User: The target is a CBS domain-containing protein from Gammaproteobacteria.

Target sequence: MHVADIMTTRLATIAMDDRLETIKEIFDQAPFRHLLVVEEGELVGVLTDTDLFQALSPYLGSQTEQLRDVQTLHKRAHQVMTRHPITVSPRMSLQAAASLMLDKGVSCLPVLDNGELVGIVTWKDLLRACINQGCFQG

Starting nanobody, numbered sequentially: QVQLQESGGGLVQPGGSLRLSCAASGTSLEFNANGWYRQAPGKERELVASIYPGDITRYAESVEGRFTISRDNVKNTLYLQMNSLKPEDTAMYYCRDRSGSSWGQGTQVTVSS

Predicted starting complex, target first:
Amino acid sequence: MHVADIMTTRLATIAMDDRLETIKEIFDQAPFRHLLVVEEGELVGVLTDTDLFQALSPYLGSQTEQLRDVQTLHKRAHQVMTRHPITVSPRMSLQAAASLMLDKGVSCLPVLDNGELVGIVTWKDLLRACINQGCFQG
Amino acid sequence: QVQLQESGGGLVQPGGSLRLSCAASGTSLEFNANGWYRQAPGKERELVASIYPGDITRYAESVEGRFTISRDNVKNTLYLQMNSLKPEDTAMYYCRDRSGSSWGQGTQVTVSS
């Protein structure tokens, strides 16, 4: 099996200049935990809910909230995102993709085909494929 | 190939309404950040409304409360409902996947005073 066989093709995307306030609301309303940052048709970064959490003030919405805490919501996607994300081809084997995730410590791999963003594969996608193929059966 | 086609523009009086449509083919609008832009003569293009994954919407201050962006995932169509139109809303309007790199022909909205 190859990455193309299991990848998600309905991609959640944002632009570099989108504010964290918007990104927070997206993650509050939607089940996905990563956003692809795309500019002029090109993948320029990946932004996860963990990246968002680490960039926002822990005092937002609290009784001790100050203006500087609210200003963390005004940061832009490009200030927080992971630049130059590790990507894979749709023809990469699932074993190679899984090894790459583990070796690089990443939870998702955007999929490029001849420079075009065509999908994303996550560790959950790989685990599901492994289970369906019986890799845990003894 | 991705194609976006704008329609629904026209001539209206101040206070009037128009509904713009943007039919998409070659892509799904459901999870993309999409927007409506406008360009008045002699001015730079500006983003007036955005819809994001999770159906989150954002508006330019000049149109908030008067314009509403929406999308129909079954028809794969983006809409802009424009109410209480003013002469300063006169512009060529474009829809776009905000991550994309090309512009369509646009649809002209003219609000005569």

Reply: Every structure here is a prediction, and each effect on binding comes from computation rather than experiment.

User: What does Phe31→Gly, in the nanobody's CDR1, do in the first round?

Reply: Computed binding stays about level. Removing the ring ends its packing on the target's Arg10 and Phe32, but the backbone hydrogen bond to target Thr13 survives. The nanobody's Asn32 gains a hydrogen bond to Thr13, which may compensate. The starting design remains the parent.

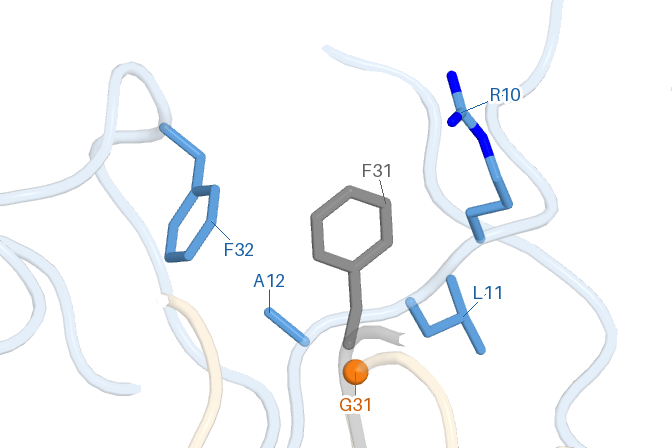
Phe31→Gly beside target Arg10 and Phe32, with the old side chain gray, the new one orange and target residues blue. The close-ups each come from a single predicted structure, whose polar contacts are dashed; only those that persist from model to model count as bonds in the text.

User: And Ser101→Ala, in CDR3?

Reply: Predicted affinity is essentially unchanged. Alanine rests against the target's Glu40 as serine does, suggesting that the hydroxyl adds little. The bond from nanobody Asn32 to target Thr13 appears here too, but the mutation is not kept.

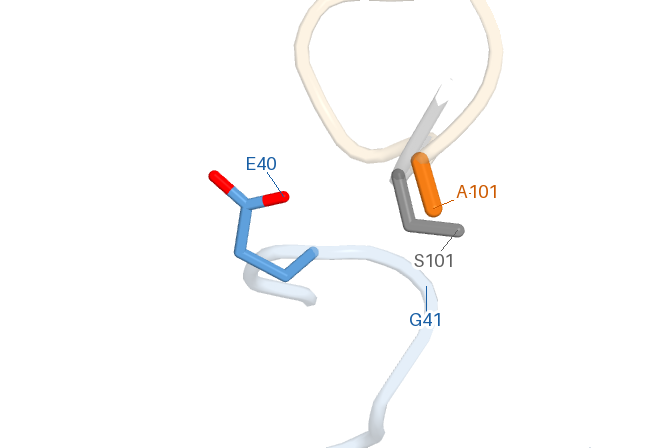
Ser101→Ala near target Glu40 and Gly41.

User: What about Pro53→Ala, in CDR2?

Reply: That is a predicted gain. Proline packs against the target's Ala12, Ile26 and Phe32, whereas alanine keeps only Phe32. However, the backbone of nanobody Ala33 now hydrogen-bonds to target Thr13. Dropping the rigid ring may let the loops settle better against the target. This design becomes the parent.

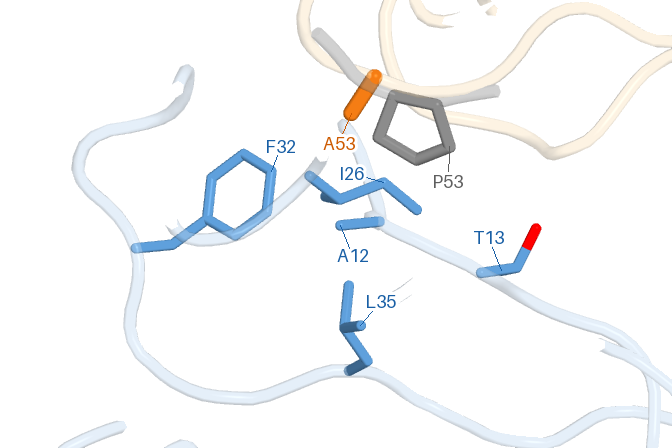
Pro53→Ala among target Ala12, Thr13, Ile26 and Phe32.

User: How does Ile56→Val, also in CDR2, compare with that parent?

Reply: Computed binding goes up. Valine is one carbon smaller and lies against the same target helix residues, Glu25, Ile26 and Gln29. It might fit more comfortably, though the contacts themselves don't explain the gain. Val56 is carried forward alongside Ala53.

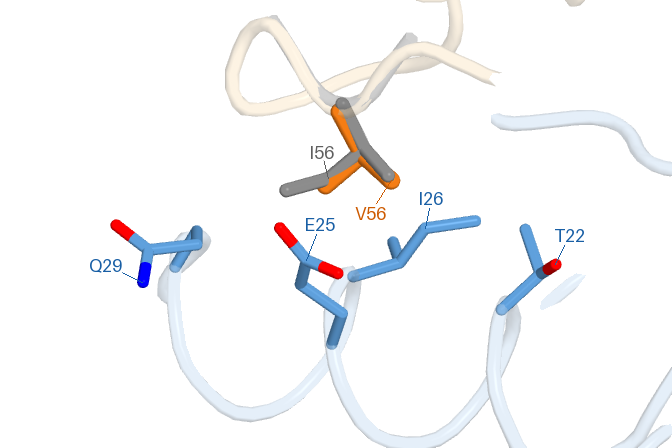
Ile56→Val beside target Glu25, Ile26 and Gln29.

User: What happens with Ser101→Ala on this new parent?

Reply: Again there is no appreciable predicted change. Either side chain leans on the target's Glu40, so the two small residues seem interchangeable. Serine stays.

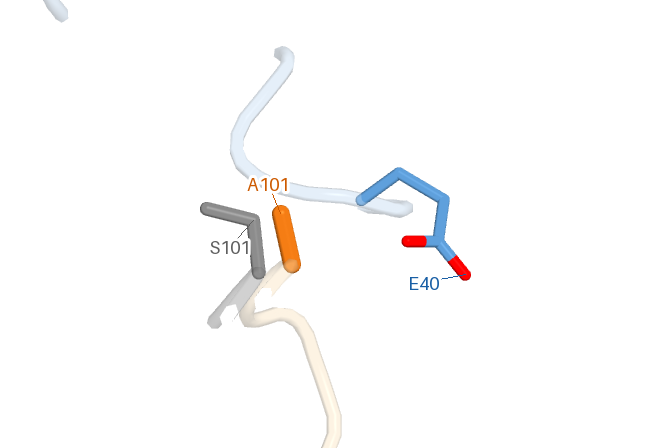
Ser101→Ala next to target Glu40.

User: And Ser99→Gly, in CDR3?

Reply: Predicted affinity increases. Glycine gives up serine's packing on the target's Val38 while retaining the backbone hydrogen bonds to target Glu40 and Gly41. Next door, nanobody Arg98 gains packing against target Ala15. A more flexible residue with no side chain plausibly helps the loop seat itself. Gly99 joins the parent.

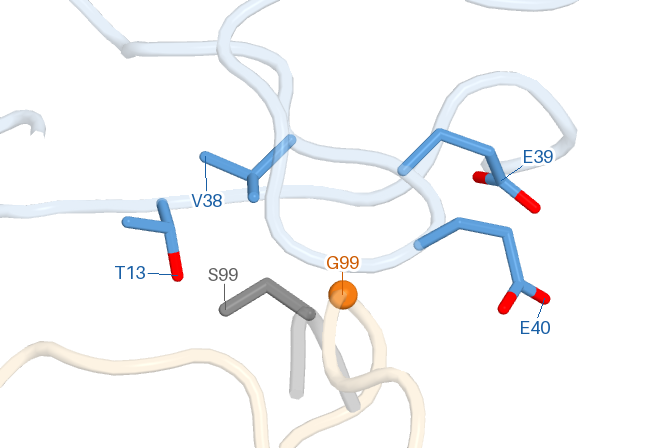
Ser99→Gly near target Thr13, Val38 and Glu40.

User: What does Tyr52→Leu do in CDR2?

Reply: It brings a large predicted loss. In the parent, tyrosine packs against the target's Ile14, Asp18, Thr22 and Ile26 and hydrogen-bonds to Asp18. Leucine is hydrophobic but lacks both the ring and the hydroxyl. The variant cannot be placed reliably on the target, so its contacts are unknown. Tyr52 stays.

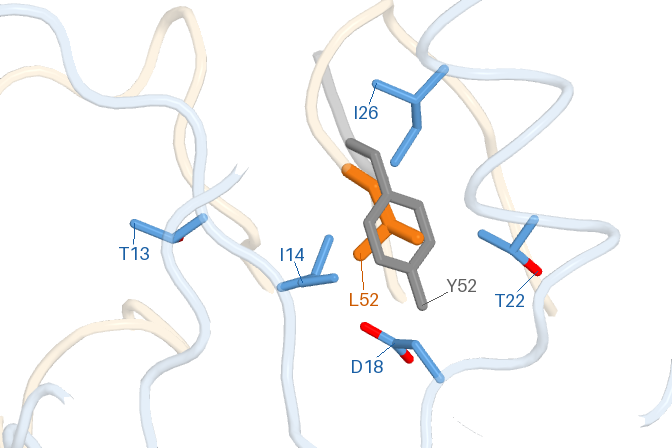
Tyr52→Leu with target Ile14, Asp18, Thr22 and Ile26.

User: How about Phe31→Tyr?

Reply: Computed binding holds steady. Like the parent's phenylalanine, tyrosine packs on the target's Arg10, Ala12 and Phe32 and makes the backbone bond to Thr13. Its hydroxyl finds no new partner on the target, and the parent keeps Phe31.

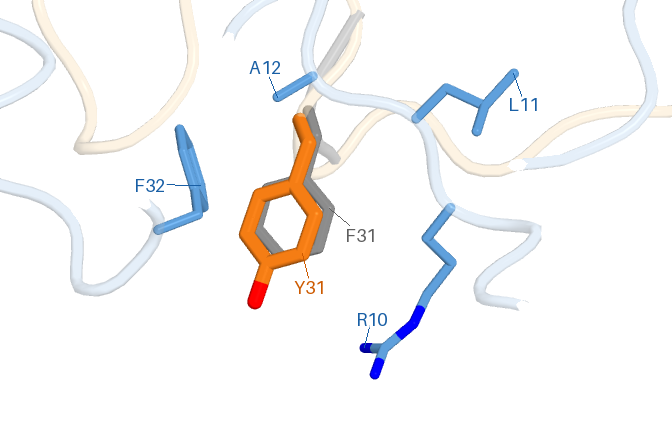
Phe31→Tyr beside target Arg10, Ala12 and Phe32.

User: What is the result of Tyr52→Ile?

Reply: Predicted affinity decreases sharply. As with leucine, no trustworthy arrangement of the complex emerges. Isoleucine's branched side chain cannot hydrogen-bond to the target's Asp18 and probably cannot cover the surface that the ring does. Hydrophobicity alone seems insufficient, and the mutation is dropped.

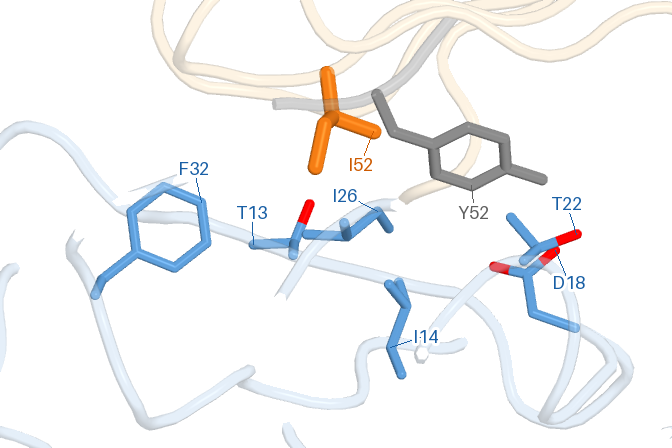
Tyr52→Ile with target Ile14, Asp18, Thr22 and Ile26.

User: And Ala53→Gly?

Reply: There is little predicted difference. Alanine's packing on the target's Phe32 fades to a faint touch on Phe32 and Ile26, while nanobody Ala33 picks up packing against target Ile14. These shifts may offset each other. Both small residues appear to suit the position, and Ala53 remains.

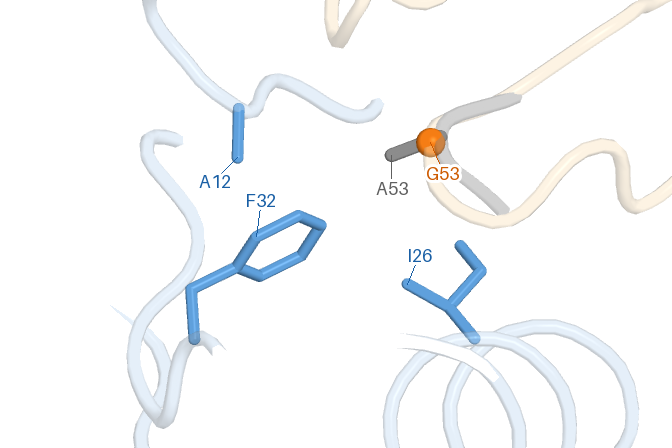
Ala53→Gly near target Ala12, Ile26 and Phe32.

User: What does the round with Gly99→Lys show?

Reply: Computed binding goes down. The backbone bonds to the target's Glu40 and Gly41 disappear, and lysine only grazes target Leu11, Thr13, Val38, Gly41 and Leu117. Nanobody Phe31 also loses its backbone bond to target Thr13, and nanobody Arg98 its packing on target Ala15. A salt bridge gained between nanobody Arg96 and target Glu40 does not make up the difference. The long side chain likely unsettles the fit, so Gly99 is retained.

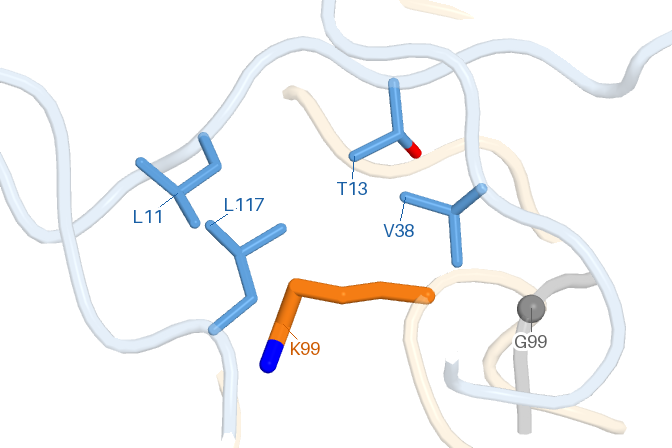
Gly99→Lys near target Leu11, Thr13, Val38 and Leu117, with the old binder laid onto the new pose.

User: What about Arg58→Tyr, in CDR2?

Reply: The result is a predicted loss. Arginine forms a salt bridge with the target's Glu25, and both packs against and hydrogen-bonds to target Thr22. Uncharged tyrosine loses the salt bridge and merely brushes Thr22, suggesting that this acidic stretch of helix prefers a positive partner. The parent is unchanged.

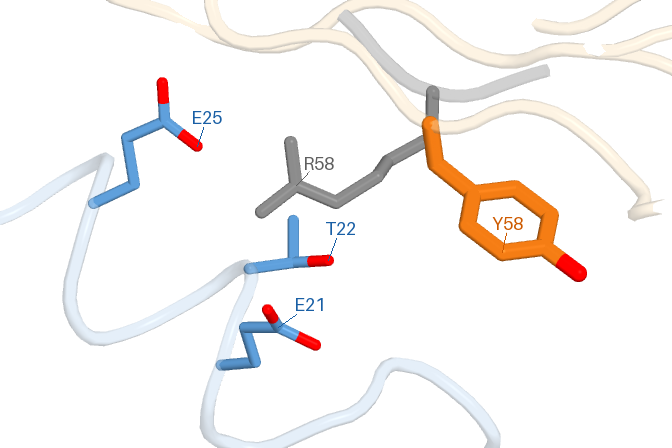
Arg58→Tyr beside target Glu21, Thr22 and Glu25.

User: How does Tyr52→Asn fare?

Reply: Computed binding goes down steeply, and the position of the nanobody is too uncertain to read contacts from. Asparagine can form hydrogen bonds, but is probably too short to replace tyrosine's link to target Asp18 or its packing. Taken with leucine and isoleucine, this points to a need for the ring, the hydroxyl's reach or both. Tyr52 is kept.

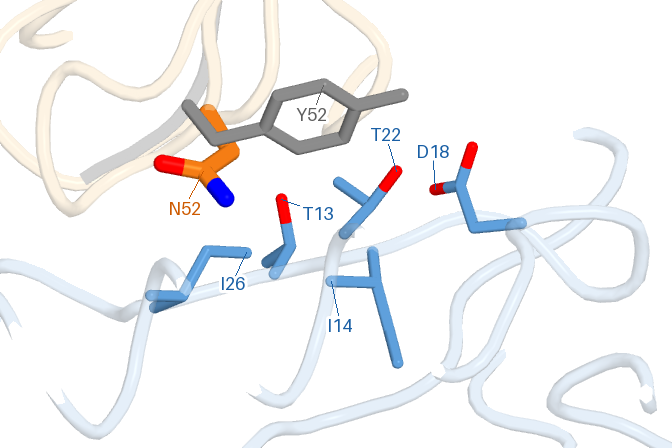
Tyr52→Asn with target Ile14, Asp18, Thr22 and Ile26, the variant laid onto the earlier design's pose.

User: And Arg58→Lys?

Reply: Predicted affinity hardly moves. Lysine preserves the salt bridge to the target's Glu25 and the packing on Thr22, giving up only the hydrogen bond to Thr22. Set against the tyrosine result, this suggests that a long, positive side chain matters more than that bond. The parent keeps arginine.

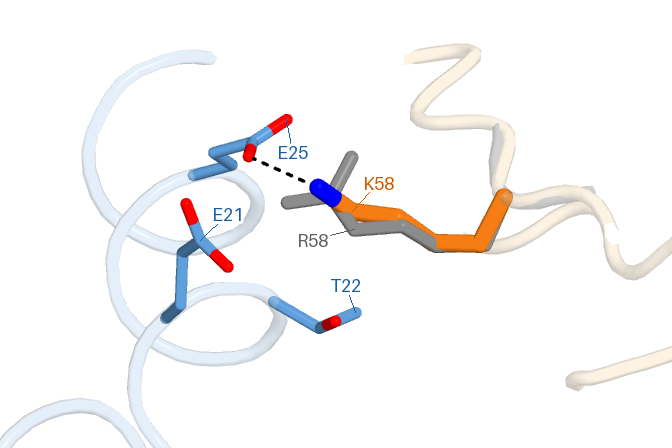
Arg58→Lys beside target Glu21, Thr22 and Glu25.

User: What does Gly100→Lys do in CDR3?

Reply: Predicted affinity decreases. Like glycine, lysine only skims the target's Glu40 and Gly41, forming no salt bridge despite the nearby acid. Nanobody Phe31 loses its backbone bond to target Thr13, and nanobody Arg98 no longer packs on target Ala15. Lysine may alter the loop's shape and shift the wider interface. Gly100 stays.

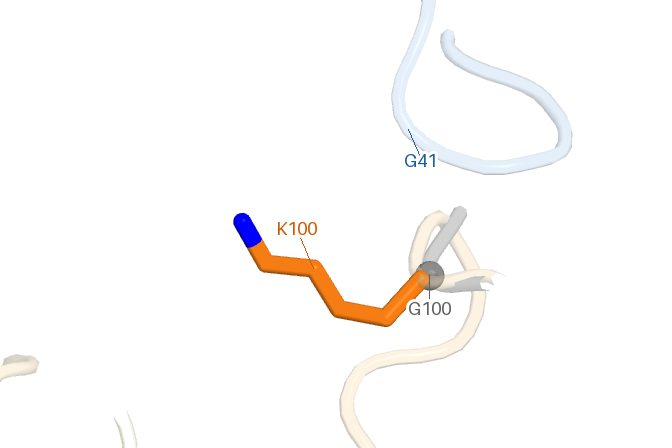
Gly100→Lys next to target Gly41.

User: Which design comes out best overall?

Reply: The parent carrying Pro53→Ala, Ile56→Val and Ser99→Gly. It shows a large predicted gain over the starting nanobody, and its interface is modelled with confidence.

Final sequence: QVQLQESGGGLVQPGGSLRLSCAASGTSLEFNANGWYRQAPGKERELVASIYAGDVTRYAESVEGRFTISRDNVKNTLYLQMNSLKPEDTAMYYCRDRGGSSWGQGTQVTVSS

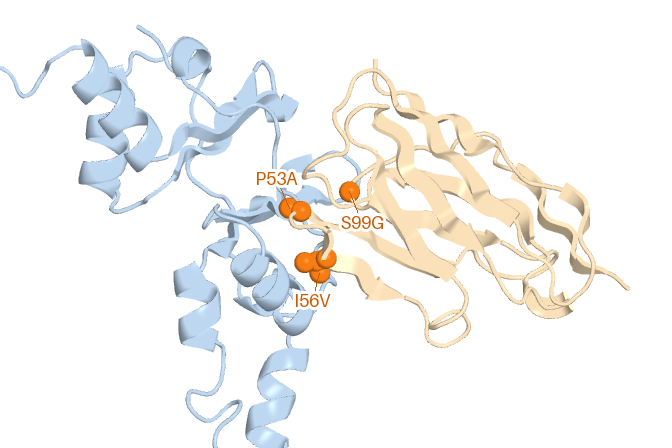
The whole final complex, with the target pale blue, the nanobody pale orange and side chains that differ from the start as orange spheres.

User: So what does this target want from a binder?

Reply: Above all, the predictions favor tyrosine at nanobody position 52, packed against the target's Ile14, Thr22 and Ile26 and hydrogen-bonded to Asp18. They also favor arginine or lysine at 58, facing target Glu25. The nanobody's Glu30 forms a salt bridge with target Arg10, and its Arg98 with target Asp17 and Asp18, though neither is tested by mutation.

Elsewhere, small residues do well: alanine or glycine at nanobody position 53, valine at 56, and glycine at 99 and 100, with the backbone of 99 bonding to target Glu40 and Gly41. Position 31 tolerates phenylalanine, tyrosine or glycine, all keeping the backbone bond to target Thr13, and 101 accepts serine or alanine.

The predictions argue against leucine, isoleucine or asparagine at nanobody position 52, proline at 53, tyrosine at 58, and lysine at 99 or 100.